The target is an antibiotic biosynthesis monooxygenase: MISRTWHGIVPLEHKQGFEDYLNKTGVSDTMAIQGNRGAYVKIVEQNEWAHFFLCTIWETMDSVNEYAGSNHEIAVTYPEDEQYGLISDPIVIHQEVSSSQNPFI

The starting nanobody, numbered sequentially along its chain, is: QLQLVESGGGLVQPGGSLRLSCEASGSTSGIIAMAWYRQAPGKQRELVAWIYSNDFINYADSVKGRFTISRDNAKNTVYLQMNSLRPEDTAIYYCAARTLGVNFAYAHWGKGTPVTVSS

The two are predicted to dock like this:
């Protein structure tokens, strides 16, 4: 299985709006793909920023590429990102994981 | 190549209704979602309603309960039924498609259909 974690930050004033937006975009879009095995969001307020982590689990890298394209290391972007003041990590790192490494068993 | 063509926009009184259509043609097999966006003059574009190929549906809070998105797979067409229209719904409405295998969500767009809500 593949773990893909995206990270981005928004100003605190946009925290709630971006949380709703992310649930309707990245979370919903990943979960609509057949090879997806779960998606969840972690949020941490730090200094003047809300940090978002979209954590997704996939059966294969081919499944990841259906969401992210062949250059899966590049973050997926959405048309409305800029209105939330999003600063996205442009590079996304993937990790092979097994069922023995799954914290939810 | 994927083409999206909107229709059904126009002038309508407050409280009225319109139905927008978006017909997809060309390379449609990779579509995972069809969406309606809108952009009012001087405003940023906003996501209004969207439907996934597995029939899941979502709405922006500002239109929930008033707008209904639907799909006719035989015609490769997505509809937006807009009821109880308000002046703040005035915008150009765009159809967009999310396709598999790309890192830009909604890379394919129609030319838009204008909707004006005023007396």
């Amino acid at each position: 299985m593949i773990s893909r974690t995206w990270h981005g930050i928004v100003p605190l004033e946009h925290k709630q709006g971006f949380e709703d937006y992310l649930n309707k975009t990245g979370v919903s879009d990943t979960m609509a793909i057949q090879g997806n095995r779960g998606a969840y969001v972690k949020i941490v307020e730090q200094n003047e920023w809300a940090h978002f982590f979209l954590c997704t689990i996939w059966e294969t890298m081919d499944s990841v590429n259906e969401y992210a394209g062949s250059n899966h290391e590049i973050a997926v972007t959405y048309p409305e990102d800029e209105q939330y003041g999003l600063i996205s990590d442009p590079i996304v790192i993937h990790q092979e994981v097994s069922s023995s490494q799954n914290p939810f068993i | 190549q994927l083409q999206l063509v909107e229709s059904g926009g126009g002038l309508v009184q407050p409280g009225g209704s319109l139905r927008l259509s978006c017909e997809a043609s060309g390379s449609t097999s990779g579509i995972i979602a069809m969406a309606w966006y809108r952009q009012a003059p001087g405003k940023q574009r906003e996501l209004v309603a969207w439907i996934y190929s597995n029939d899941f549906i979502n709405y922006a809070d500002s239109v929930k309960g008033r707008f209904t998105i639907s799909r006719d797979n035989a015609k490769n067409t997505v509809y937006l039924q807009m009821n109880s229209l308000r002046p703040e719904d005035t915008a150009i409405y765009y159809c967009a498609a999310r396709t598999l295998g790309v890192n830009f969500a909604y890379a394919h767009w129609g030319k838009g259909t204008p909707v004006t809500v005023s007396s």

All structures and outcomes here are computed predictions of the binding interface, not measurements.

Trial 1 tests Y52K in the binder's CDR2. The starting design has no reliable placement on the target, so Y52 has no assignable contacts. The variant ranks worse. Its placement is also uncertain, and no contact explains the cost of trading an aromatic ring for a flexible, charged chain.

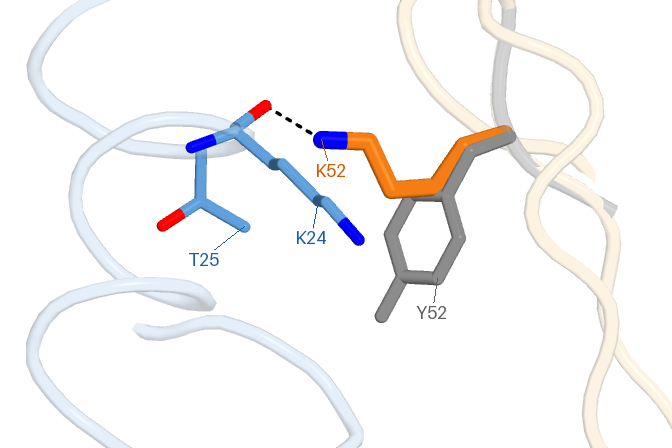
Y52K near target K24 and T25, with the old binder laid onto the new pose (old side chain gray, new one orange, target residues blue). Throughout, dashed lines are the polar contacts of just the one model drawn; the text counts only contacts that most of the models share.

Trial 2 returns to the starting design as the parent and makes R98A, removing a long, basic CDR3 side chain whose partners are undefined. The result is a predicted loss. The alanine variant has no dependable pose from which to infer a cause.

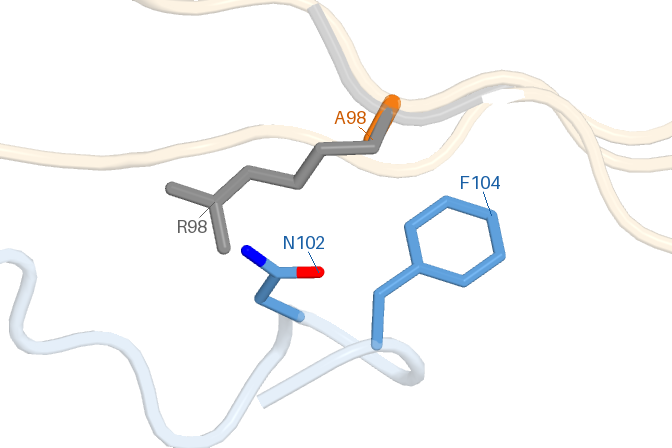
R98A near target N102 and F104, with the old binder laid onto the new pose.

In trial 3, Y52P replaces the CDR2 tyrosine, still without known contacts, with proline. The modelled interaction gets weaker. Proline removes the aromatic ring and restricts the backbone, but the pose is too uncertain to say whether either matters.

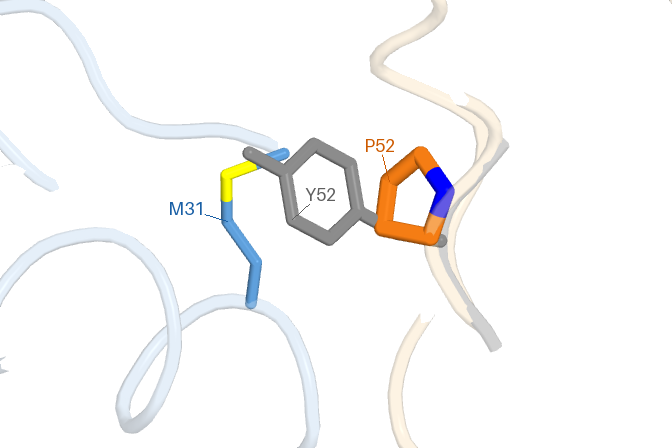
Y52P near target M31, with the old binder superposed on the new pose.

Trial 4 enlarges a CDR3 alanine, also without defined partners, through A105Y. It ranks worse than the parent. The binder remains unsettled on the target, leaving the loss unexplained.

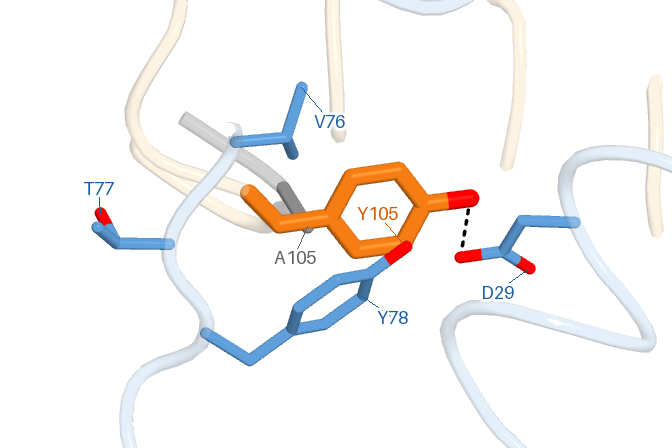
A105Y with target D29, V76, T77 and Y78.

Trial 5 gives the same alanine position a mid-sized polar side chain, A105N. This is a predicted loss, and the contacts again cannot be read. Both replacements are larger than alanine, which may indicate limited room.

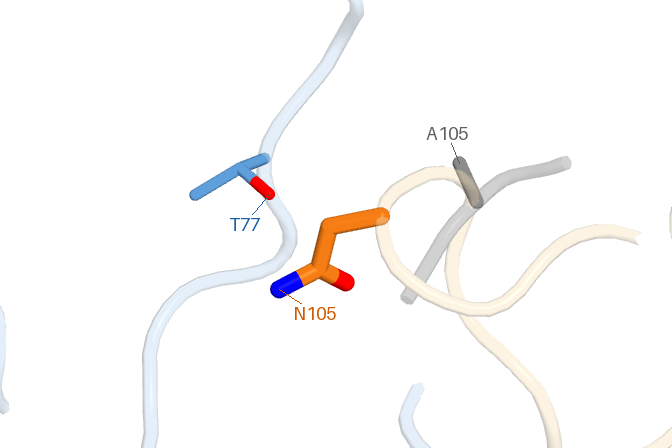
A105N near target T77, with the old binder laid onto the new pose.

Trial 6, Y52S, keeps a hydroxyl at the unplaced CDR2 tyrosine but drops the ring. The variant ranks worse and has no reliable pose. Lysine, proline and serine all fall below tyrosine, suggesting that its aromatic side chain is useful.

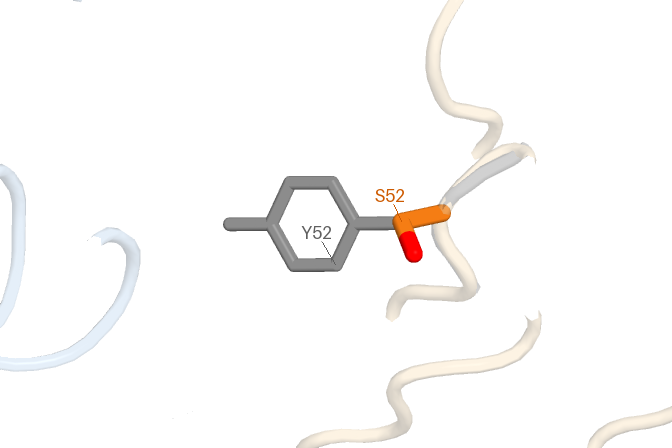
Y52S, with the old binder laid onto the new pose and no target residue close enough to draw.

Trial 7 makes F104T, exchanging a bulky CDR3 aromatic of unknown contacts for a small polar residue. The variant ranks better and becomes the parent. It adopts a defined pose, in which binder T104 only grazes target T77. The gain therefore probably comes from removing an awkward phenylalanine or changing the loop's shape, more than from any contact made by threonine.

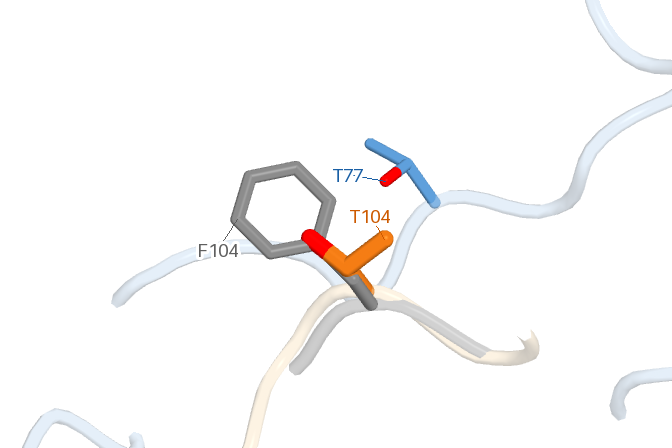
F104T beside target T77.

Trial 8 tests N54I in CDR2, where the asparagine lightly touches target A32. The predicted loss is large, and the binder no longer has a clear placement. So slight a contact does not explain this. Asparagine tolerates backbone turns that isoleucine disfavors, so its role may be to shape the loop.

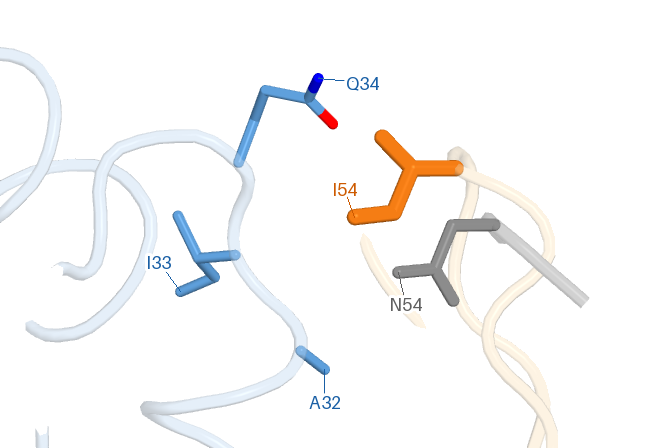
N54I with target A32, I33 and Q34.

Trial 9 makes N103I in CDR3. Binder N103 rests against target V76 and forms a backbone-to-backbone hydrogen bond with target T77. The modelled interaction gets much weaker, and the pose becomes uncertain. Isoleucine is nonpolar and branches next to the backbone, which may disturb this close pairing of the two chains.

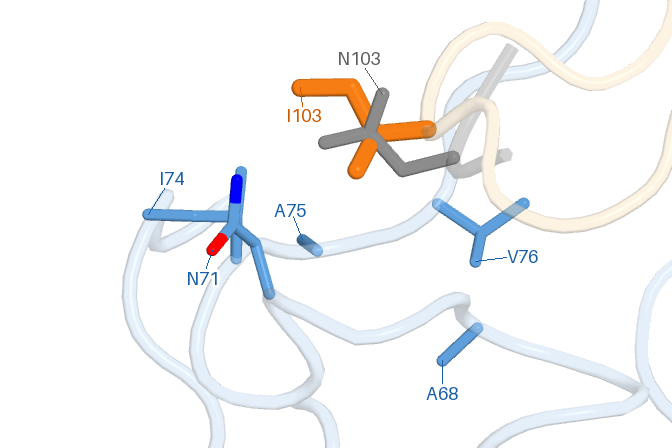
N103I with target A68, N71, I74, A75 and V76.

Trial 10 applies A105Y to the parent carrying F104T. Here binder A105 lies against target Y78, and its backbone hydrogen-bonds to that of target T77. The variant ranks far worse and loses the defined pose. A methyl group probably fits where the backbones meet, whereas a tyrosine ring would push them apart, consistent with both earlier losses at this position.

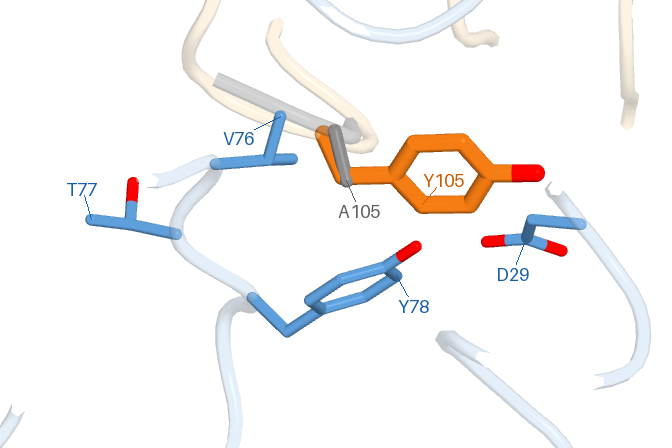
A105Y in the F104T background, with target D29, V76, T77 and Y78.

Trial 11 introduces G30R in CDR1, where glycine makes no consistent contact with the target. The result is a predicted gain, and the mutation joins F104T in the parent. Binder R30 forms a salt bridge with target E66, and the likely benefit is a long, positive side chain reaching an acid that glycine cannot. Elsewhere, binder I32 gains packing against target A32 and binder D61 gains a salt bridge with target K24, while binder Y52 loses its hydrogen bond to target S28.

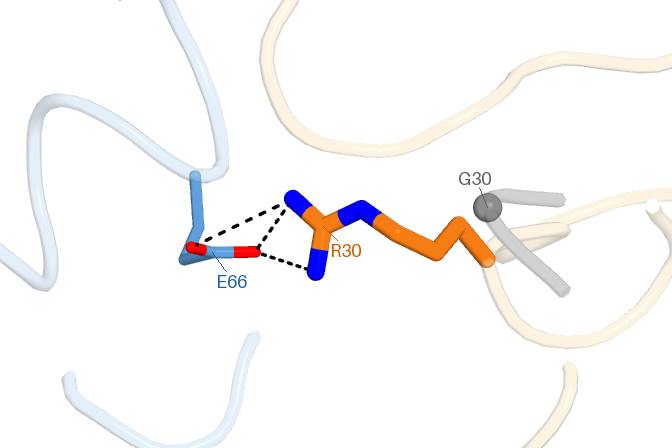
G30R beside target E66.

Trial 12 tests L100I at a CDR3 leucine that sits against target I33 and E66. The modelled interaction gets weaker. The isoleucine keeps only a marginal contact with E66, binder R30 loses its salt bridge to that residue, and binder Y37 no longer contacts target P79. Since the two side chains are isomers, shape is the likely cause: leucine branches farther from the backbone and seems to reach this surface better.

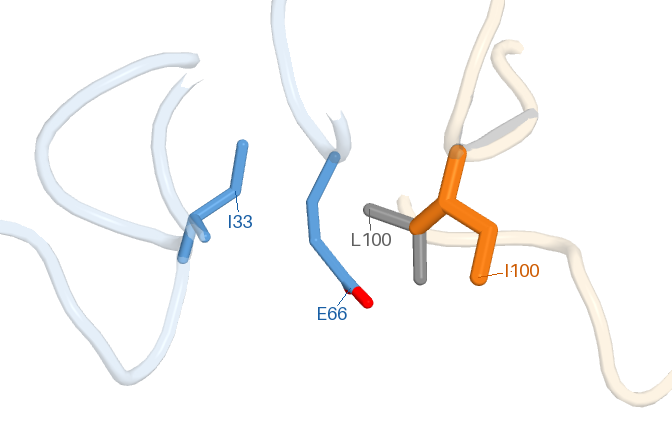
L100I with target I33 and E66.

Trial 13 makes R98M. In the parent, binder R98 forms a salt bridge with target D29, and it both lies against target Y67 and hydrogen-bonds to its backbone. A large predicted loss follows, with no reliable pose remaining. Methionine keeps much of the length but offers neither a charge nor a side-chain hydrogen-bond donor. Together with R98A, this points to arginine's charged tip as an anchor.

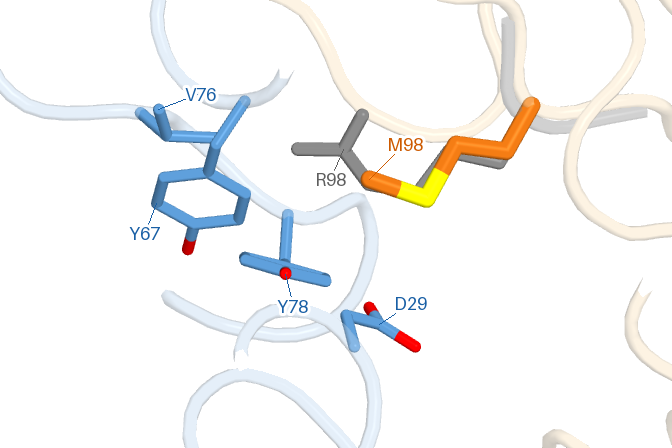
R98M with target D29, Y67, V76 and Y78.

Trial 14, N103L, revisits the CDR3 asparagine that contacts target V76 and pairs with the backbone of target T77. The variant ranks worse. Leucine keeps that pairing and adds a hydrogen bond from its backbone to T77, but its packing shifts from V76 to target A68 and I74. Binder Y52 regains its bond to target S28, while binder D61 loses its salt bridge with target K24. The new contacts apparently do not repay those lost. Neither hydrophobic replacement matches asparagine, although leucine may be easier for the backbone to accommodate than isoleucine.

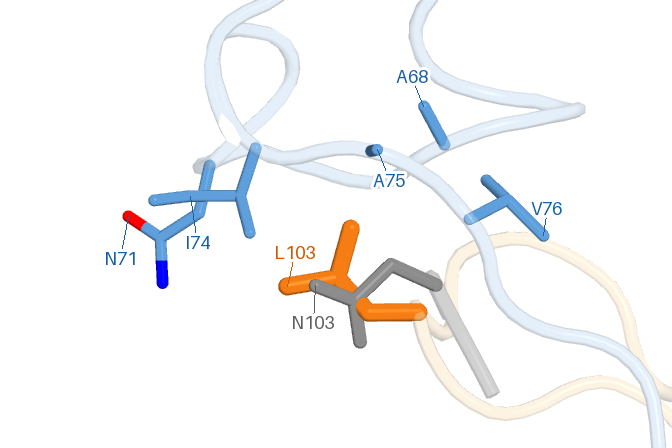
N103L with target A68, N71, I74, A75 and V76.

Trial 15 uses N54R to place a long, charged side chain where the CDR2 asparagine just brushes target A32. The modelled interaction gets much weaker, and the binder's placement is no longer clear. Two chemically different replacements now give large losses here, supporting a need for a compact residue suited to a turn, though the contacts do not establish this.

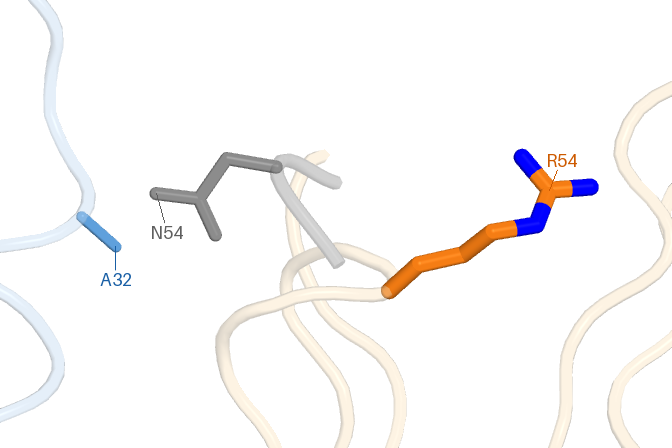
N54R near target A32, with the variant laid onto the parent's pose.

Trial 16 tests I32L in CDR1, where isoleucine contacts target A32 and I33. The variant ranks better, and the mutation is kept. Binder L32 retains both contacts and also reaches target D29, while binder Y52 recovers its hydrogen bond to target S28. Moving the branch point outward probably improves the fit against this helical stretch, echoing the preference for leucine at binder position 100.

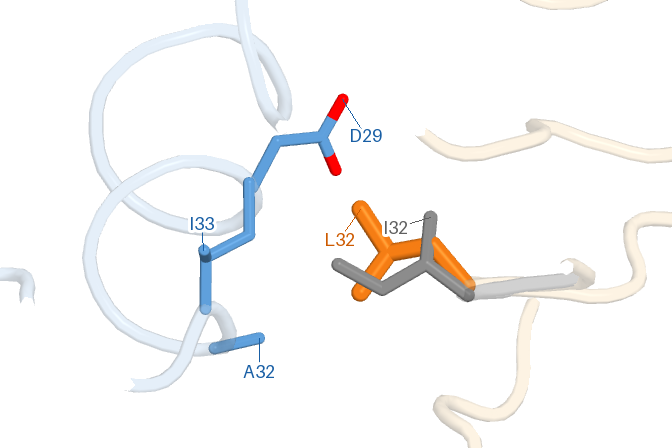
I32L with target D29, A32 and I33.

The best design overall carries G30R, I32L and F104T: QLQLVESGGGLVQPGGSLRLSCEASGSTSRILAMAWYRQAPGKQRELVAWIYSNDFINYADSVKGRFTISRDNAKNTVYLQMNSLRPEDTAIYYCAARTLGVNTAYAHWGKGTPVTVSS

It ranks far better than the starting design, and its interface is predicted with moderate confidence.

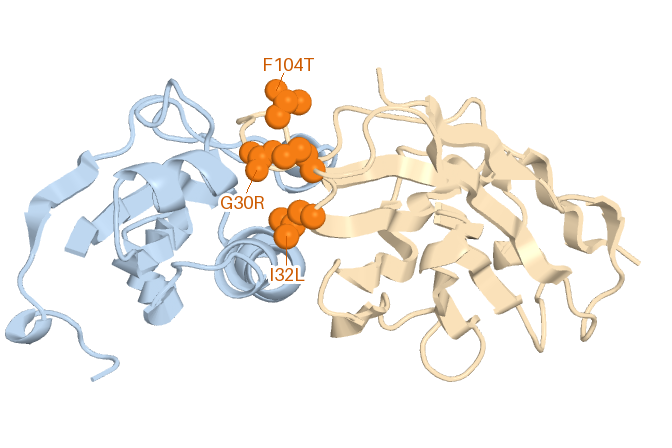
The whole final complex, with the target pale blue, the binder pale orange and the side chains from G30R, I32L and F104T as orange spheres.

Against this target, the predictions favor a binder that meets charged helical residues with opposite charges. Binder R98 pairs with target D29, binder R30 with target E66, and binder D61 with target K24. Leucines at binder positions 32 and 100 pack against target I33, and binder Y52 supplies both a ring and hydrogen bonds at target S28 and D29.

They also favor a CDR3 that lies backbone to backbone with the target: binder G101 bonds to target E66, and binder N103 and A105 to target T77. Of the residues tried, the compact set N103, T104 and A105 suits this stretch best. Binder Y37, Y106 and W109 gather around target P79, and binder W50 and L47 contact target K24 and E80 respectively, although these positions, like D61 and G101, are untested.

The changes to avoid in the binder, according to the predictions, are bulky residues at 104 or 105, branched hydrophobic residues at 103, isoleucine at 32 or 100, and loss of the tyrosine at 52 or the charge at 98. Binder N54 is also best kept, despite how little it touches the target.